User: The target is a Sel1 repeat-containing protein from Bacillota.

Target sequence: MKKIVNIQDYRDAAEAPEGEKIEAHGLLAQDKWVALVDNAARGDLEAIADLAESYLKGTFGEKDLKKARKWCAYAAKKGHKRAIELLKEIPE

Starting minibinder: NLISKMSFDEFFNFIKELAKDAEKEKDEKKKKRKINLIKRYLFMGFGFGKFDEVDEDKKKEVLSYFKDLDPDIKKIIIKTINKFFEFIKKINQ

Folding the sequences together gives this model.
Amino acid sequence: MKKIVNIQDYRDAAEAPEGEKIEAHGLLAQDKWVALVDNAARGDLEAIADLAESYLKGTFGEKDLKKARKWCAYAAKKGHKRAIELLKEIPE
Amino acid sequence: NLISKMSFDEFFNFIKELAKDAEKEKDEKKKKRKINLIKRYLFMGFGFGKFDEVDEDKKKEVLSYFKDLDPDIKKIIIKTINKFFEFIKKINQ
Repeated sequence: MKKIVNIQDYRDAAEAPEGEKIEAHGLLAQDKWVALVDNAARGDLEAIADLAESYLKGTFGEKDLKKARKWCAYAAKKGHKRAIELLKEIPE
Repeated sequence: NLISKMSFDEFFNFIKELAKDAEKEKDEKKKKRKINLIKRYLFMGFGFGKFDEVDEDKKKEVLSYFKDLDPDIKKIIIKTINKFFEFIKKINQ
């Protein structure tokens, strides 16, 4: 089924014991991903660099070189040293 | 994974349906779990690009999907959605 992140899967997950990891819904639902995106959205340059690296390596399931470069370039433009070095490793 | 295949409209309508389901939940612990799952699905959508390249008109449309929700659920959804749109705007500068 095309629409099958379906409401039943969500209802089933809501019955799960509290604290259970949400691995059935994909890596991008993990607490670690949520925290990383939260911090990046606040402007934390270290988190933005980590987010860029996660897209580069596919840490949370999806490689995306365009996003990796875009996020990394932003942090590098703001002077983040690790992002400056990381940007050199991301294909144009 | 299946979120990656959803269109923009399919994704936000799916979130709307989850929110309506959470509103019907009478068990407060289960309701809180449902709200937390909705938030995680929003973070999934962010990861799969559902917030990329959305103009102001489309942003207004998305936010209108949730305007009639219970205040507590609405607040969480709107805050999360606005955070992602503001982040994408910042990155695109």

Advisor: Every structure and binding effect discussed here is computed, not measured.

User: With the starting binder as the template, does the K34R/F46Y variant lose affinity?

Advisor: Yes, it is predicted to. Binder R34 keeps the lysine's contacts with target Y10 and A14 and adds a backbone hydrogen bond to Y10, but approaches target R11, where like charges may repel. Binder Y46 meets target V37 and W71, as F46 does. The pose shifts, and either substitution could be responsible.

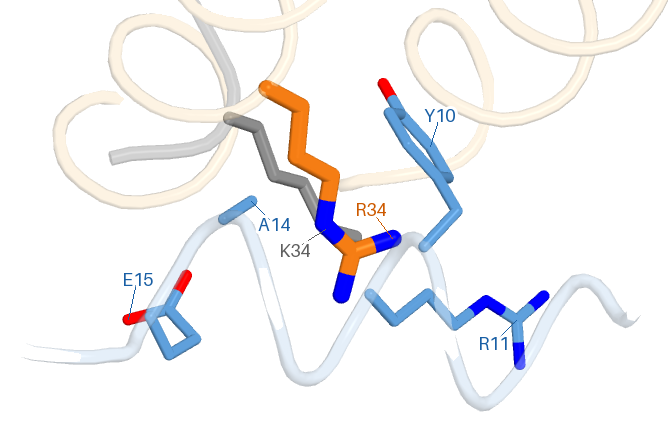
K34R near target Y10, R11, A14 and E15, with the old side chain gray, the new orange and target residues blue. Only one of the repeated predictions is pictured each time, with dashes for its possible hydrogen bonds; the text follows the consensus of the predictions, so the two can differ.

User: If we make I91T, do we lose affinity?

Advisor: Yes, predicted affinity falls. In binder helix 4, I91 lies against target K70 and Y74, while threonine meets W71 and Y74. The smaller, polar side chain probably covers this aromatic surface less well.

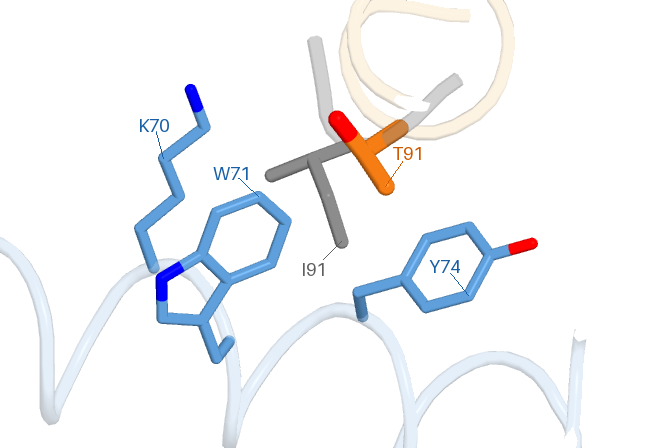
I91T beside target K70, W71 and Y74.

User: Is E17W/Q93P better, worse or the same as the template?

Advisor: Far worse, as modelled. Binder E17 only grazes target I7, whereas tryptophan presses against I7 and R11. At the binder's end, proline loses a faint contact with target K77. The pose shifts and binder F14 leaves target V5 and N6, perhaps because the bulky tryptophan displaces helix 1, though proline may contribute.

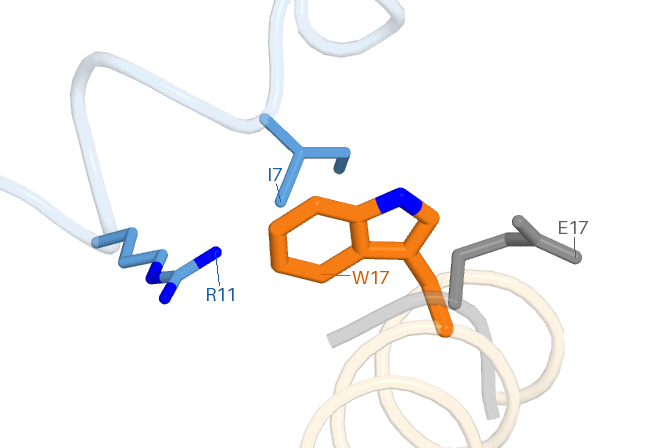
E17W beside target I7 and R11.

User: How would binding shift with L2V/K83G?

Advisor: It is predicted to weaken. Binder position 2 still touches target V5, but G83 gives up the lysine's salt bridge to target D38 and its contact with A41. Glycine may also loosen helix 4, where binder F84 loses target V37.

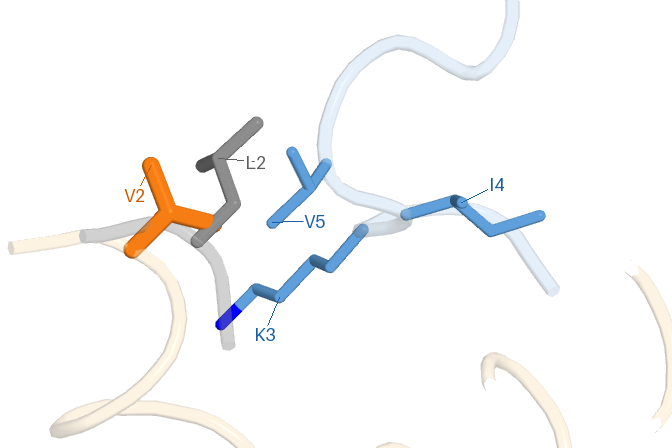
L2V beside target K3, I4 and V5.

User: Does F48Y/F87R compromise binding relative to the template?

Advisor: No, it's a predicted improvement, and becomes the template. Binder position 48 trades target L28 for W33 and a hydrogen bond to the F60 backbone. Binder R87 gives up target A40 and I48, keeps A41 and W71, and hydrogen-bonds to Y74 and the A41 backbone. Both new side chains combine packing with polar bonding, so either could explain the gain.

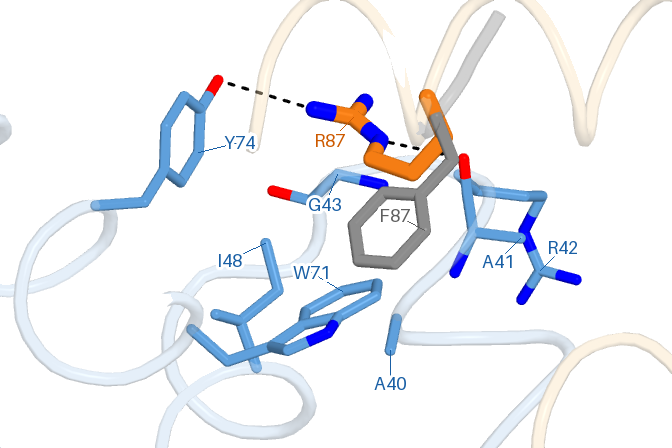
F87R among target A40, A41, I48, W71 and Y74.

User: What is your best estimate: does M44K/K83H strengthen, weaken or preserve binding?

Advisor: It weakens it greatly, by this estimate, and no reliable complex emerges. In the template, binder M44 rests on target L28 and A29, while binder K83 pairs with target D38. Putting charge on a nonpolar patch and replacing a salt-bridging lysine with mostly neutral histidine could both hurt.

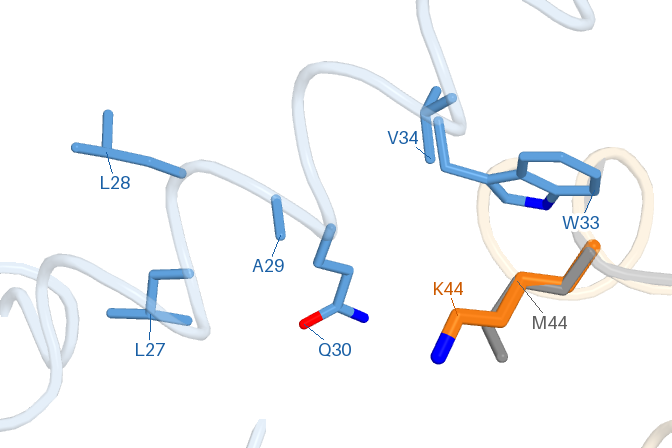
M44K near target L27, L28, A29 and V34.

User: Does the F43K variant lose affinity?

Advisor: No, it gains predicted affinity and is carried forward as the template. In binder helix 2, F43 sits against target V34, V37 and the acidic D38. Lysine lets go of V37, keeps the others and forms a salt bridge with D38. Its hydrocarbon stem and charged tip apparently suit this mixed surface better than a ring.

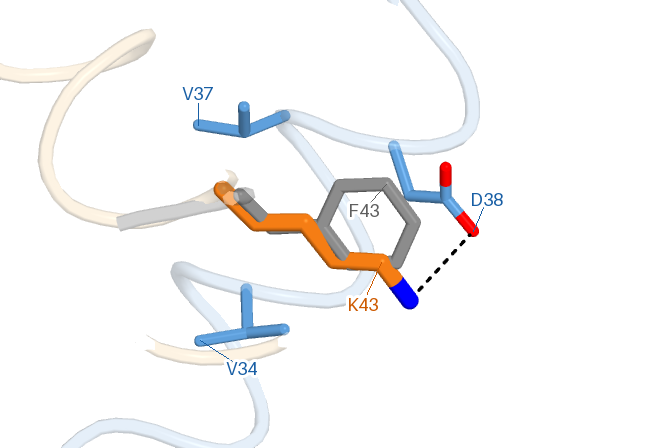
F43K beside target V34, V37 and D38.

User: If we make M6Y, do we lose affinity?

Advisor: No, computed affinity is about the same. Methionine and tyrosine alike only brush target V5 from this binder loop. The template keeps M6.

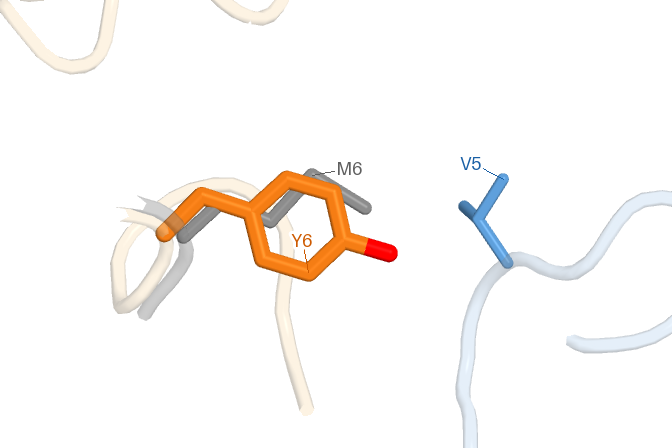
M6Y near target V5.

User: Is K30S/K90I better, worse or the same for binding?

Advisor: Worse, by prediction. Binder K30 forms a salt bridge with target E15, which short, neutral serine cannot replace. Binder I90 sits more firmly on target Y74 than K90 does, but binder L18 and D21 lose contacts around target I7 and Y10. The losses seem to outweigh the added packing.

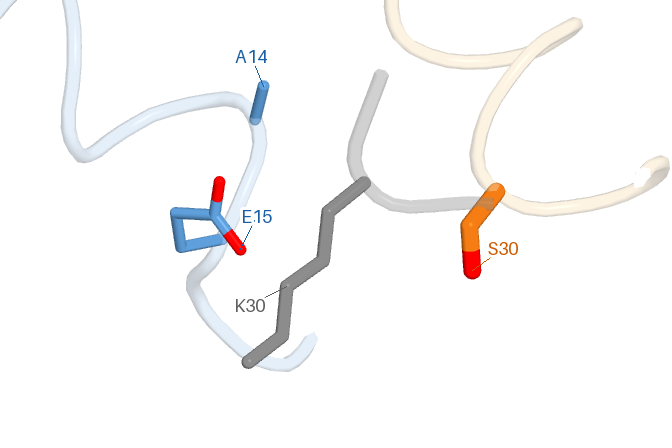
K30S near target A14 and E15.

User: How would binding shift if the binder took on I38W/G47W?

Advisor: It is expected to weaken sharply, with no dependable placement of the binder. In the template, binder I38 only skims target Y10, while the binder's G47 backbone hydrogen-bonds to target Y55. That close approach may leave no room for tryptophan.

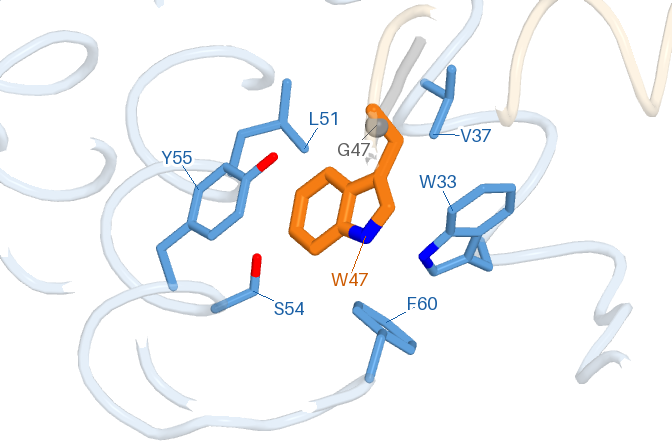
G47W among target W33, V37, Y55 and F60.

User: Does I3Y/G47L compromise binding?

Advisor: Yes, severely in the prediction, which again settles on no clear arrangement. Binder I3 has no lasting target contact to lose, so crowding where binder G47 meets target Y55 is the likelier cause, although neither variant changes the glycine alone.

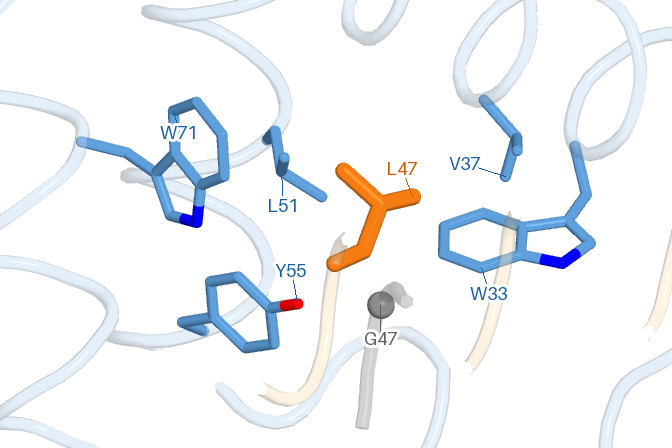
G47L among target W33, V37, L51, Y55 and W71.

User: Would you estimate that L18F/R87F strengthens, weakens or preserves binding?

Advisor: It weakens it, by this estimate. Binder F18 keeps target I7 but loses the leucine's packing and backbone hydrogen bond with target Y10. Restoring binder F87 recovers target A40 and I48 at the expense of hydrogen bonds to A41 and Y74. Either loss could matter.

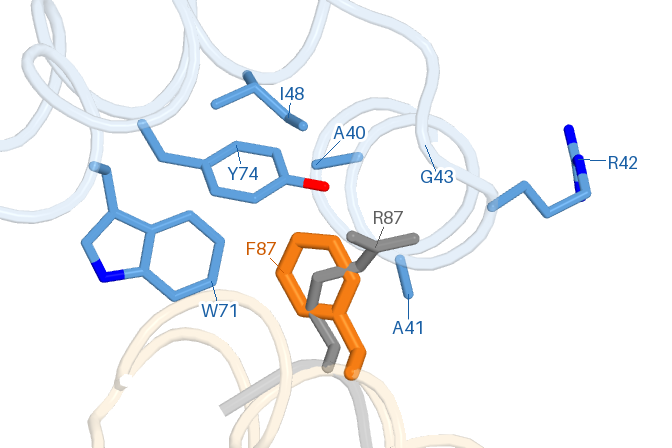
R87F among target A40, A41, I48, W71 and Y74.

User: Does the F84G variant lose affinity?

Advisor: Yes, the predicted loss is large. Binder F84 touches target A41, and glycine makes no stable contact. That alone hardly explains so large a drop. The ring may also brace the binder's fold, and glycine tends to destabilize helices.

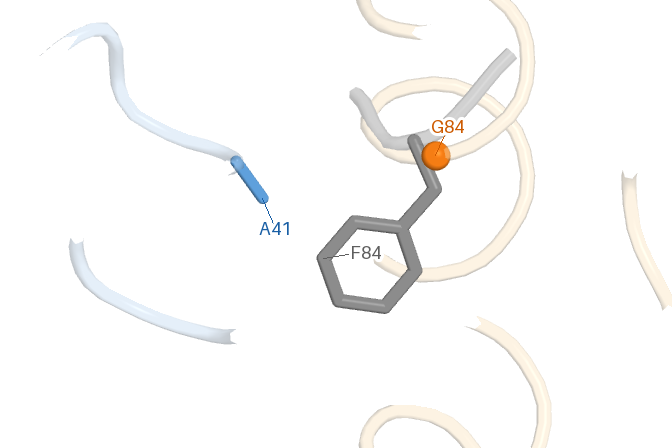
F84G near target A41.

User: If we make F46L/Y48D, do we lose affinity?

Advisor: Yes, computed affinity falls steeply, and the binding geometry becomes uncertain. In the template, binder F46 covers target V37, A41 and W71, while binder Y48 engages target W33 and F60. Leucine probably fills less space, and aspartate brings a short, charged side chain into aromatic surroundings.

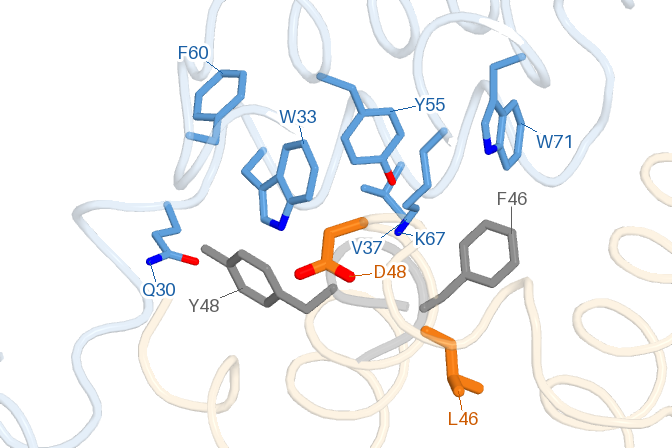
F46L/Y48D laid onto the template's pose, near target W33, V37, F60 and W71.

User: Is I3T better, worse or the same as the template?

Advisor: About the same, as modelled. Neither side chain at this binder loop position consistently reaches the target. The template keeps I3.

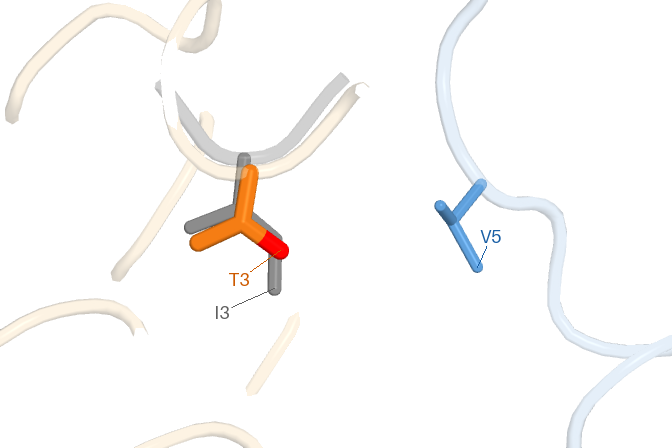
I3T near target V5.

User: How would binding shift with Y41F/Y48E?

Advisor: It is predicted to weaken greatly, leaving no trustworthy pose. Binder Y41, which lies against target Y10 and L27 in the template, loses only its hydroxyl. Glutamate removes the binder ring that meets target W33, suggesting again that an acid suits position 48 poorly, though Y41F may share the blame.

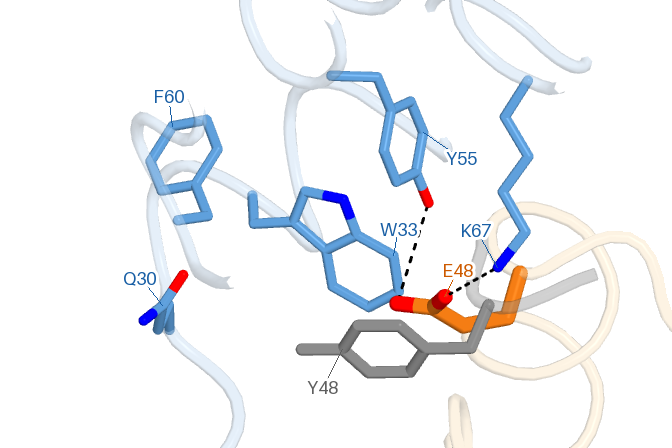
Y48E among target W33, Y55, F60 and K67.

User: Does F46Y/F84L compromise binding?

Advisor: Yes, heavily, according to the prediction. Binder Y46 retains target V37, A41 and W71, but binder L84 loses target A41. Nearby, binder K83 loses its bridge to target D38, and binder R87 loses target W71 and Y74. The added hydroxyl or the smaller leucine may unseat helix 4.

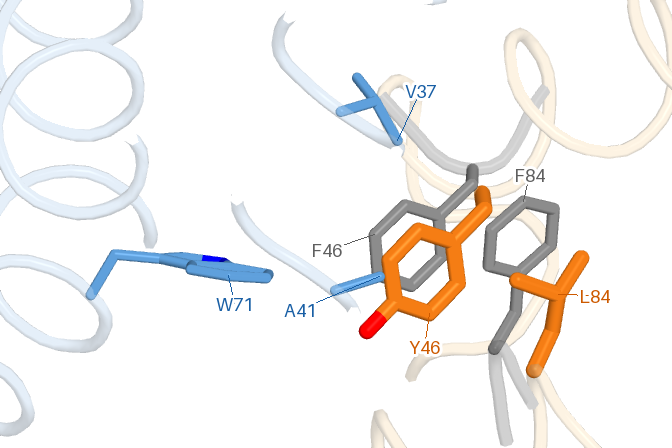
F46Y/F84L beside target V37, A41 and W71.

User: Which design is best overall?

Advisor: The one carrying F43K/F48Y/F87R, which is predicted to bind far better than the start.

Its sequence: NLISKMSFDEFFNFIKELAKDAEKEKDEKKKKRKINLIKRYLKMGFGYGKFDEVDEDKKKEVLSYFKDLDPDIKKIIIKTINKFFERIKKINQ

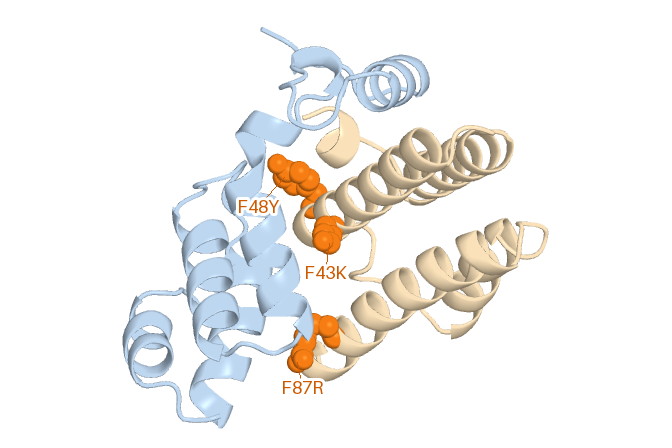
The final complex, with the target pale blue, the binder pale orange and the F43K/F48Y/F87R side chains as orange spheres.

User: What does this target want from a binder?

Advisor: The predictions favor nonpolar packing bordered by complementary charges. The clearest gain is binder K43 facing target D38. Binder K83 also pairs with D38, while binder D21, K30, R40 and D52 pair with target R11, E15, D31 and K67, respectively.

Binder Y48 and R87 are favored together, adding hydrogen bonds around the target's aromatic residues. Single substitutions support keeping phenylalanine at binder position 84 and hydrophobic isoleucine at 91. Paired substitutions suggest, less firmly, keeping binder L18, M44 and F46 for packing and G47 for a close backbone approach.

The predictions discourage glycine at binder position 84 and, with the same caution about pairs, bulk at 17 or 47, acids at 48, charge at 44, tyrosine at 46 and removal of the lysines at 30 or 83. Binder loop positions 3 and 6 tolerate the single substitutions tried, but gain nothing from them.